Mutating a minibinder against a bacterial DUF2911 domain-containing protein

The binder covers a surface made mostly of loops on a bacterial DUF2911 domain-containing protein. Lysines and arginines lie there among prolines, aromatic rings and a few acidic side chains. All structures and binding effects described here come from computer models, not from measurements.

Target sequence: MKKYMLLLVLSTGIALSTKAQHENEDKSKRPSPPATVTETTSNGTKITIDYSQPSLKGRQLGSPDFVPFGKVWRTGANEATTFEVSKNVTVEGKALPAGKYGLFTIPGESQTTIIFNKVSQQWGAYKYDEKQDALRVTVPNAKGDIPVEKFTIQIAKDGKVSLIWAEWIVAFNVK

Starting binder, 77 residues in three helices: SSEELRKEIKKTMSKILKQLKKYENVTNPKAKKLLEKMMEIAKYQKENGNDELDFEDKMYYIKFLFKKFMKILEEEQ

Here is the predicted structure of the unmutated complex.
């Protein structure tokens, strides 16, 4: 995979001989296409998560060059993941007001910090500001048996939100 | 190696910034915003970005923005 990244860099240079082309962006053709997951929990809370789905492509999650452990991650690709709840909830027992948040994470080897940030819309984590965090919760990592190639977020009807990629599974409860 | 990857990312982003600088005097407001966005992304990756996921998606996004930017410039001629 690193050879392909290096080759891509060398072959694509900004001096692309592109005539200005009238092309509409088809976001589904992004390397990390957008996805939306929504669920109304049994408590009547609507949870909506908009994110982009990066793929492993032979890369190692948590390595220094691929979603490194200990660093804030946009929990996806491209625009930071957004997390919206229709009602005041608790996340792992801690209060989170109704609203729309940026969903950031700090993946670790054995545990992950889940961050709900008041700035819901930004590209990546470039301007991530910890002072805008509404809530942080830390949960243990679980390990899946079957590796998942494309980053996937799931919401169960009981309010369990799961982040799933490679063997990495991280879940937090919204009630 | 990780160091080789970081050096190549910096080199590529520097080339992008150099080319974008040729357009620094653009006056169209939409084109100017696109140029600023491309430069912001490239500057950040050059100075702080160091992973393959981020680079892959940024290159795609910069290319998309550049096509849109050039379309605006051509439509104004």
């Amino acid at each position: 995979m690193k050879k392909y990244m290096l080759l891509l860099v060398l072959s694509t240079g900004i001096a692309l001989s592109t005539k200005a082309q009238h092309e509409n962006e088809d976001k589904s053709k992004r390397p990390s296409p957008p996805a939306t997951v929504t669920e109304t929990t049994s408590n009547g809370t609507k949870i909506t998560i908009d994110y982009s789905q990066p793929s492993l492509k032979g890369r190692q999650l948590g390595s220094p060059d691929f979603v490194p452990f200990g660093k804030v991650w946009r929990t996806g690709a491209n625009e930071a993941t957004t997390f919206e709840v229709s009602k005041n909830v608790t996340v792992e027992g801690k209060a989170l007001p109704a609203g729309k948040y940026g969903l950031f994470t700090i993946p670790g080897e054995s545990q992950t910090t889940i961050i709900f940030n008041k700035v819901s819309q930004q590209w990546g984590a470039y301007k991530y500001d910890e002072k805008q965090d509404a809530l942080r919760v830390t949960v243990p990592n679980a390990k899946g048996d079957i590796p998942v190639e494309k980053f996937t977020i799931q919401i169960a009807k009981d309010g369990k939100v799961s982040l799933i990629w490679a063997e990495w599974i991280v879940a937090f409860n919204v009630k | 190696s990780s160091e080789e990857l970081r050096k190549e990312i910096k080199k590529t982003m520097s080339k992008i910034l150099k080319q974008l600088k040729k357009y620094e005097n653009v006056t169209n407001p939409k084109a100017k915003k696109l140029l600023e966005k491309m430069m912001e992304i490239a500057k950040y990756q050059k100075e702080n970005g160091n992973d393959e996921l981020d680079f892959e998606d940024k290159m795609y996004y910069i290319k998309f923005l550049f096509k849109k930017f050039m379309k605006i410039l051509e439509e104004e001629q």

Each step mutates the baseline, the best design up to that point. Residues belong to the binder unless marked as the target's.

1. The first step combines L53->F, F55->Y and K63->Q in helix 3. L53 rests against target P54 and F66, F55 meets target M5, and K63 has no regular partner. Computed against the baseline, the result is negative for binding. The variant cannot be placed reliably on the target. A ring may be too bulky at position 53, but no single mutation can be blamed.

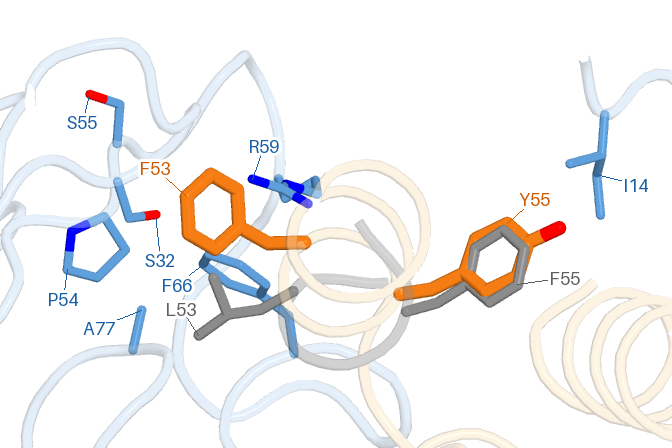
L53->F and F55->Y near target P54, R59 and F66, with old side chains gray, new ones orange and target residues blue. Dashes in these pictures mark polar contacts in a single prediction; the text follows the consensus of the predictions, so the two can differ.

2. Here Y44->K, E52->D and E56->L are examined. Y44 lies against target Y126. E52 touches target K2 and R59 and shares a backbone hydrogen bond with target D65, while E56 touches target P31 and forms salt bridges with target K57 and R59. Predicted binding is diminished, and no dependable pose emerges. Giving up both an aromatic contact and those salt bridges is a plausible cause.

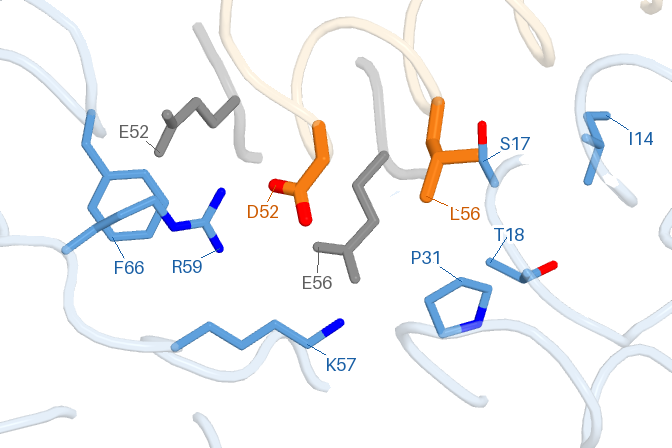
E56->L and E52->D with target P31, K57, R59 and F66.

3. Next come Y44->W, D54->W, Y60->V and E74->I. Y44 contacts target Y126, D54 pairs with target R74, Y60 leans on target R30 and P31, and E74 grazes target K19 and A20. Once these are introduced, the design is predicted to be a much weaker binder, and its placement is uncertain. Replacing a small, charge-paired aspartate with tryptophan is one suspect among the four.

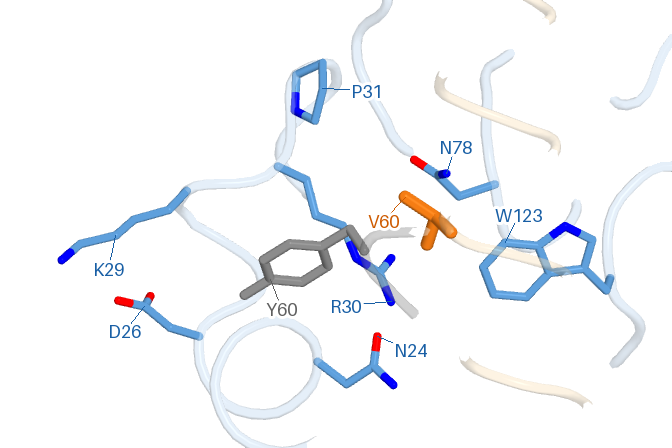
Y60->V with target R30, P31 and W123.

4. E56->F alone changes the glutamate that lies against target P31 and pairs with target K57 and R59. With it, the modelled interaction weakens sharply, and no trustworthy pose is found. Phenylalanine, like the leucine in step 2, cannot form salt bridges, which suggests that this basic patch needs an acid more than a hydrophobic group.

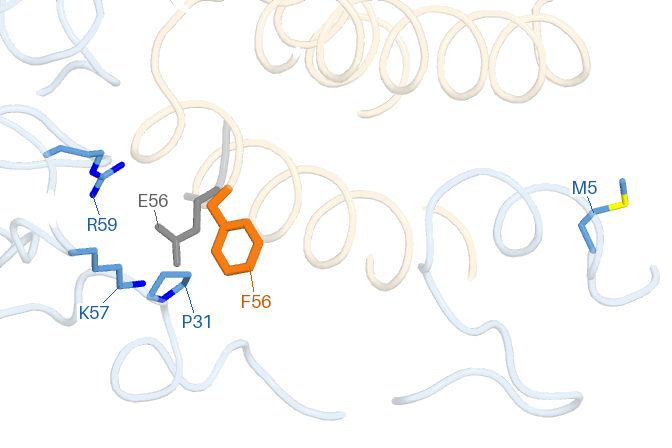
E56->F with target P31, K57 and R59.

5. Y60->E puts an acid where a ring meets target R30 and P31. After this mutation, the binder is expected to bind more loosely. The model settles on no convincing pose. Although an arginine is nearby, position 60 probably needs nonpolar surface to cover the proline and the arginine's carbon chain.

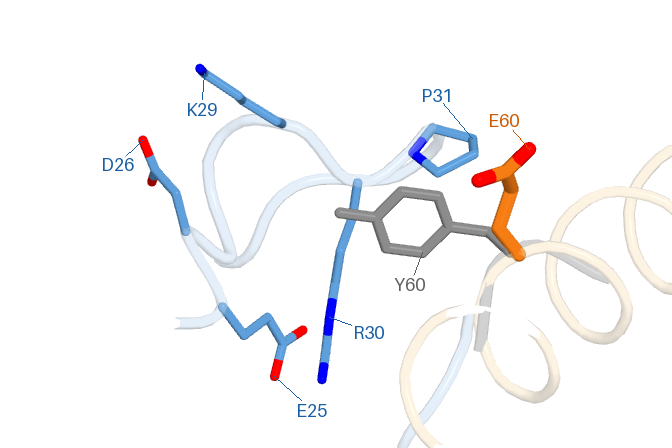
Y60->E, laid onto the baseline's pose, with target E25, R30 and P31.

6. K58->Y replaces a lysine that touches and hydrogen-bonds to target Y126 and sits close to the like charge of target R74. The predicted binding call is a large gain, and this becomes the baseline. Y58 nestles against target W123, G124 and Y126 and hydrogen-bonds to the backbone of target A125 and Y126. The binder shifts, adding hydrogen bonds from N50 to target K71 and from D51 to the backbone of target V67, while a few other contacts lapse. Tyrosine likely helps by both removing repulsion and fitting the aromatic loop.

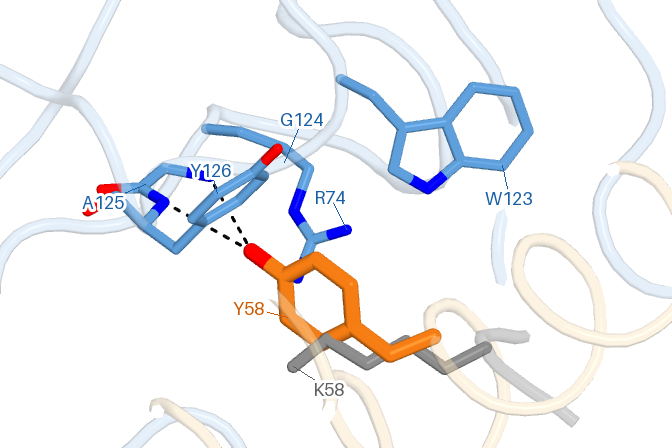
K58->Y with target R74, W123, G124, A125 and Y126.

7. Y61->G removes a ring that rests on target W123. Computed against the new baseline, the result is strongly negative for binding. G61 makes no lasting contact, and the binder moves. In this sequence, the lost packing and glycine's poor helix-forming tendency may both matter.

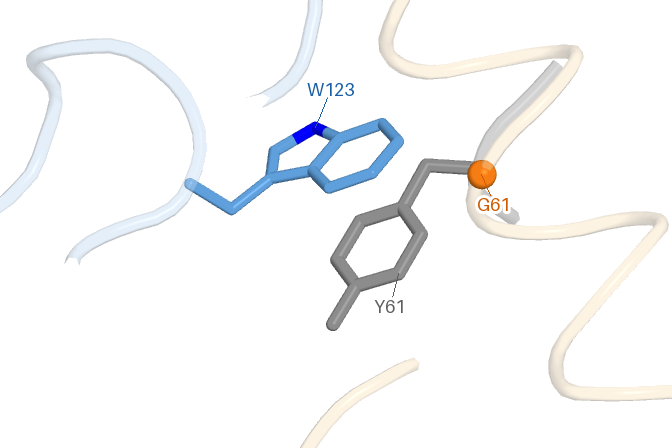
Y61->G with target W123.

8. Here K11->E, Y60->V and F64->E are examined. In the current pose, Y60 touches target R30 and W123, while K11 and F64 have no consistent partners. Predicted binding is enhanced, and all three are carried forward. In a shifted pose, V60 contacts target R30, P31 and W123, and E64 forms a salt bridge with target R30 despite lying near the like charge of target E25. E11 stays out of contact. Valine keeps position 60 nonpolar and the new charge pair may help, though neither effect is isolated. Y60->V was also part of step 3, so a losing combination need not rule out each of its members.

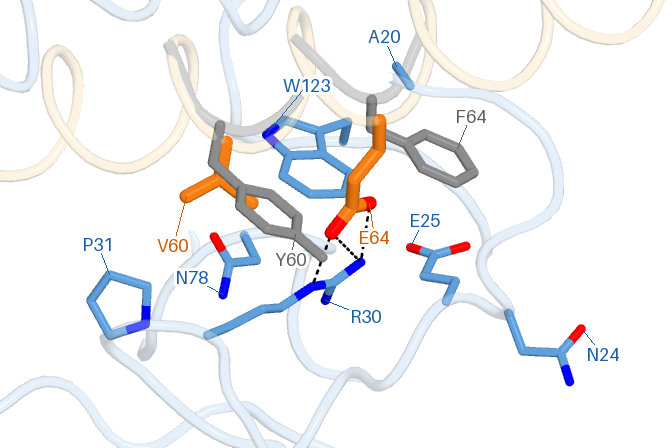
Y60->V and F64->E with target E25, R30, P31 and W123.

9. This step makes E8->Q, Y23->L and E52->G. E8 brushes target K3, and Y23 has no stable contact. E52 pairs with target R59 and shares a backbone hydrogen bond with target D65, whose charge matches its own. The mutated design is predicted to be a far weaker binder, with no reliable pose. Glycine may loosen the start of helix 3 as well as removing the salt bridge, but the other mutations could contribute.

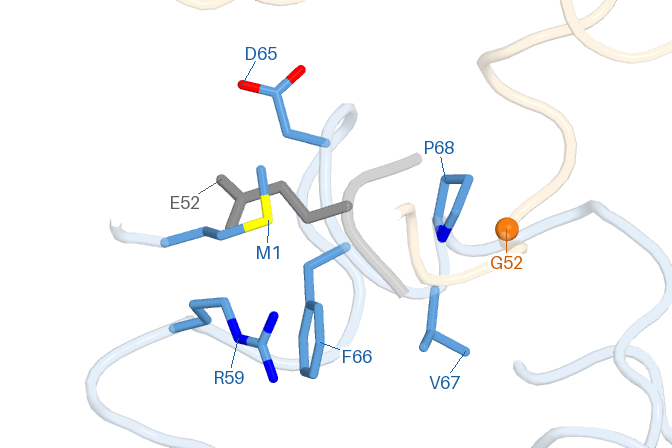
E52->G, laid onto the baseline's pose, with target R59, D65 and F66.

10. I41->M, E52->Q, F55->Y and K68->E are made together. I41 touches target Y126, E52 sits between target R59 and D65, and neither F55 nor K68 holds a steady contact. Once they are introduced, the computed interaction strengthens, and all four join the baseline. The pose shifts, M41 reaches target W123 as well as Y126, Y55 meets target Y4, and E68 remains unengaged. Q52 gives up the salt bridge but still touches target R59, keeps the backbone bond and adds a hydrogen bond to target D65. A neutral amide may suit a spot between opposite charges, although the credit belongs to the group.

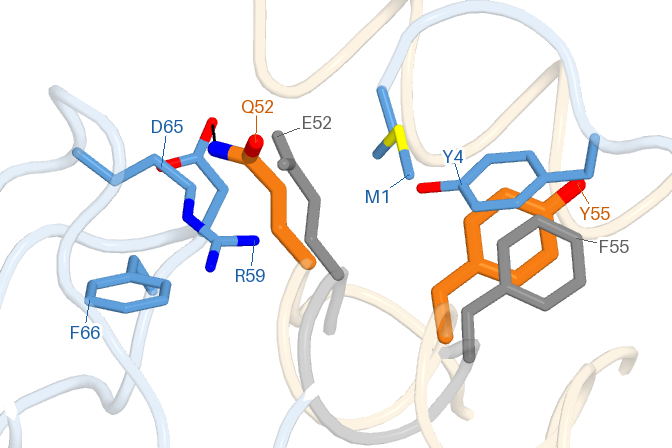
E52->Q and F55->Y with target Y4, R59 and D65.

11. Now come Q52->E, E64->Y and K67->N. Q52 hydrogen-bonds to target D65, E64 pairs with target R30, and K67 touches target A20. After these mutations, the binder likely binds more loosely, according to the prediction. In an altered pose, E52 regains its salt bridge with target R59 but again crowds the charge of target D65. Y64 only skims target E25, and N67 hydrogen-bonds to the backbone of target Q21. The renewed repulsion and the lost pairing with target R30 could each contribute.

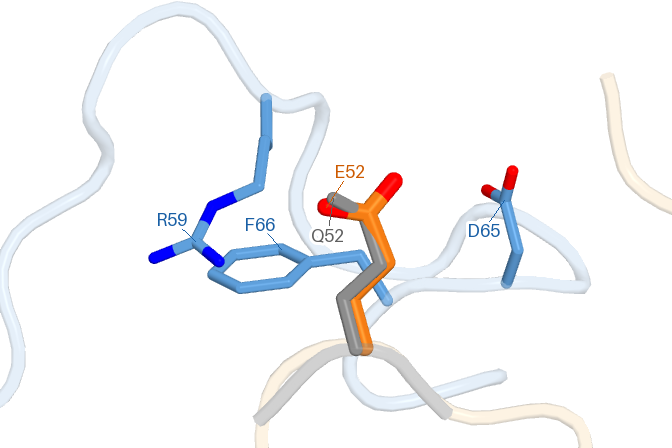
Q52->E with target R59, D65 and F66.

12. L5->M changes a helix 1 leucine that lies against target D65. The predicted binding call is a loss. M5 keeps no regular contact, and I16 parts from target L6. Branched leucine perhaps holds this edge of the interface better than flexible methionine.

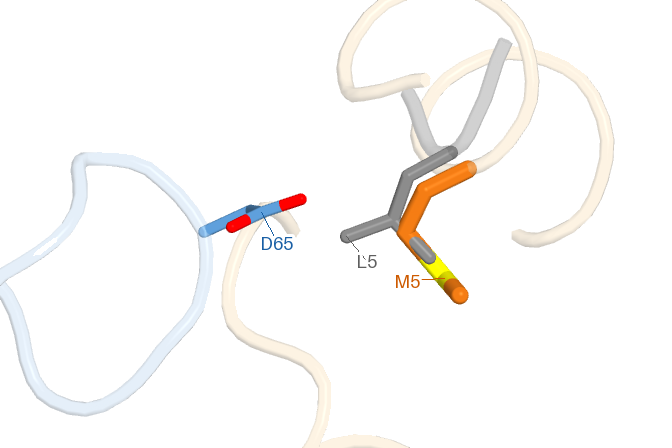
L5->M with target D65.

13. This step combines K15->E, K43->R and Y61->G. K15 touches target L7, K43 has no steady partner, and Y61 rests on target W123. Computed against the baseline, the result is positive for binding, and all three are kept. Neither E15 nor R43 engages the target, and G61 hardly reaches target W123. E40 gains a hydrogen bond to target Y126, while E56 loses its salt bridge with target R59. The contacts do not explain the gain. Y61->G alone was very costly in step 7, so its effect may depend on the surrounding sequence, which now includes M41 against the same tryptophan.

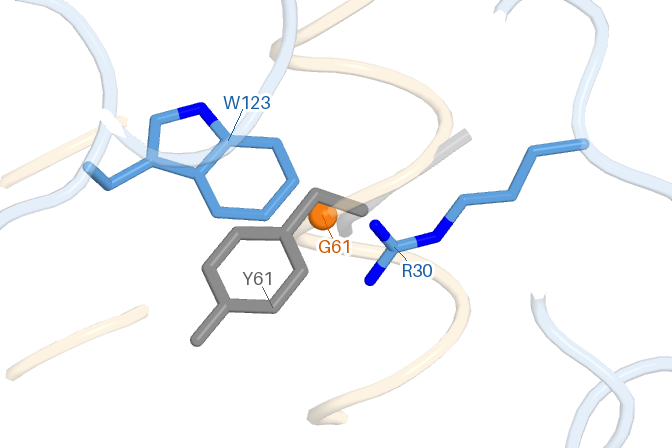
Y61->G with target R30 and W123.

14. Here E40->Q, L53->S, F66->M and K67->V are examined. E40 hydrogen-bonds to target Y126 and pairs with target K127, and L53 sits against target P54, F66 and V67. The binder's F66 touches target I14, and K67 touches target N24. Predicted binding is greatly diminished. The binder moves, Q40, S53 and V67 make no lasting contacts, and M66 meets target M5 instead. M41 and Q52 also lose contacts. Removing a hydrophobic anchor and a salt bridge together probably unsettles the whole interface.

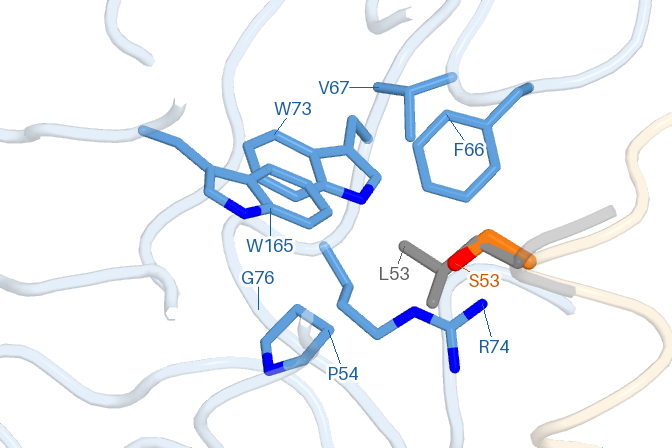
L53->S with target P54, F66, V67 and W73.

15. E64->P replaces the helix 3 glutamate that pairs with target R30. Once it is introduced, the design becomes a much weaker binder in the model. P64 has no steady partner, and as the pose shifts, E40 leaves target Y126 and M41 leaves target W123. Proline tends to distort helices, so the cost probably reflects more than the missing charge.

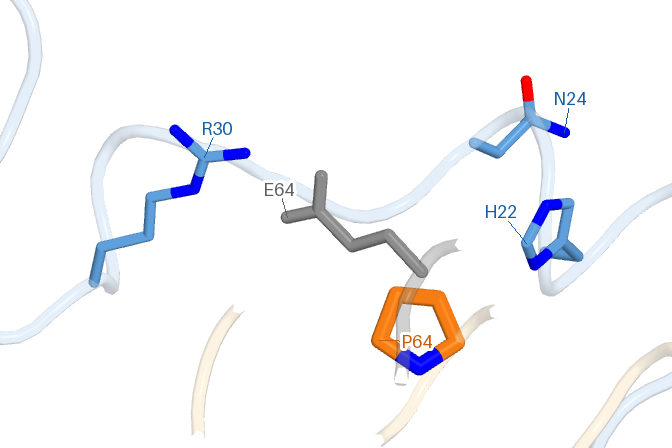
E64->P with target H22, N24 and R30.

16. D57->N alters an aspartate that pairs with target R74, touches target A77 and N78, and hydrogen-bonds to the backbone of the latter. With this mutation, the predicted interaction weakens greatly. N57 keeps those neighbors, but the salt bridge becomes a hydrogen bond. L53 also loses target V67, while E56 regains its pairing with target R59. Since asparagine has nearly the shape of aspartate, the negative charge is probably what matters.

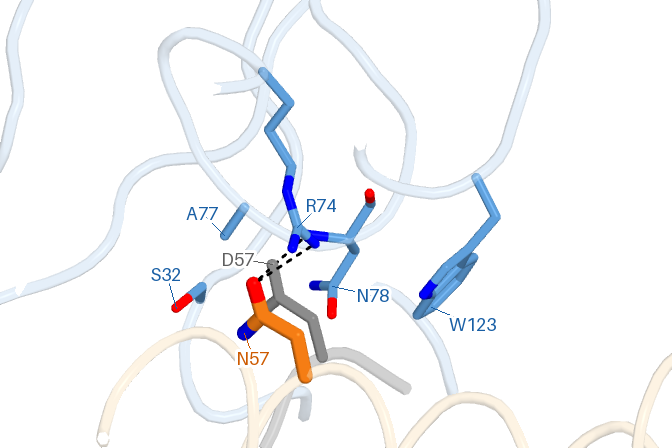
D57->N with target R74, A77 and N78.

17. L5->I, L53->D and E64->M are made together. L5 touches target D65, L53 contacts target P54, F66 and V67, and E64 pairs with target R30. After these mutations, the binder is expected to bind far more loosely, and no credible pose remains. Pushing a charge into the hydrophobic site at position 53 is a likely cause, though the other two mutations also alter contacting residues.

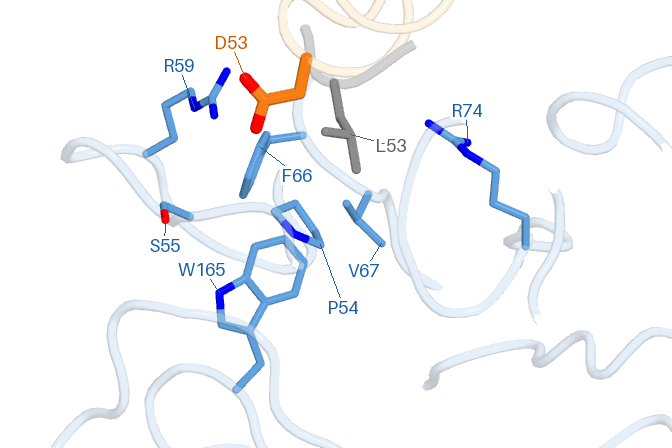
L53->D, laid onto the baseline's pose, with target P54, F66, V67 and R74.

The best design overall is the baseline from step 13, which carries the mutations of steps 6, 8, 10 and 13. It is predicted to bind far better than the start, and its interface is modelled with confidence.

Final sequence: SSEELRKEIKETMSEILKQLKKYENVTNPKAKKLLEKMMEMARYQKENGNDQLDYEDYMVGIKELFKEFMKILEEEQ

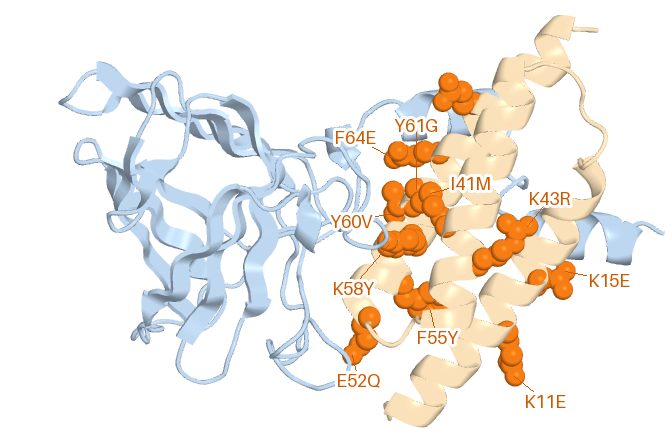
The whole final complex, with the target pale blue, the binder pale orange and side chains that differ from the start as orange spheres.

The predictions favor a binder whose third helix offers acids to the target's basic residues. The clearest cases are D57 against target R74 and E56 against target K57. D54 with target R74, E64 with target R30 and, on helix 2, E40 with target K127 extend the pattern, with less direct evidence. Between target R59 and D65, the favored design has a neutral glutamine at position 52.

The predictions also favor covering the target's aromatic and nonpolar patches. Tyrosine at 58, against target W123 and Y126, is the best-supported gain, with M41 and Y44 meeting the same loop. Leucine appears to suit position 53 against target P54, F66 and V67, although its replacements were only tried in combinations. Position 60 seems to need a nonpolar side chain over target R30 and P31, and leucine is preferred to methionine at 5. The models argue against a lysine at 58, losing the charge at 56 or 57, an acid at 60 and a proline at 64. Glycine at 61 appears tolerable only in some sequence contexts.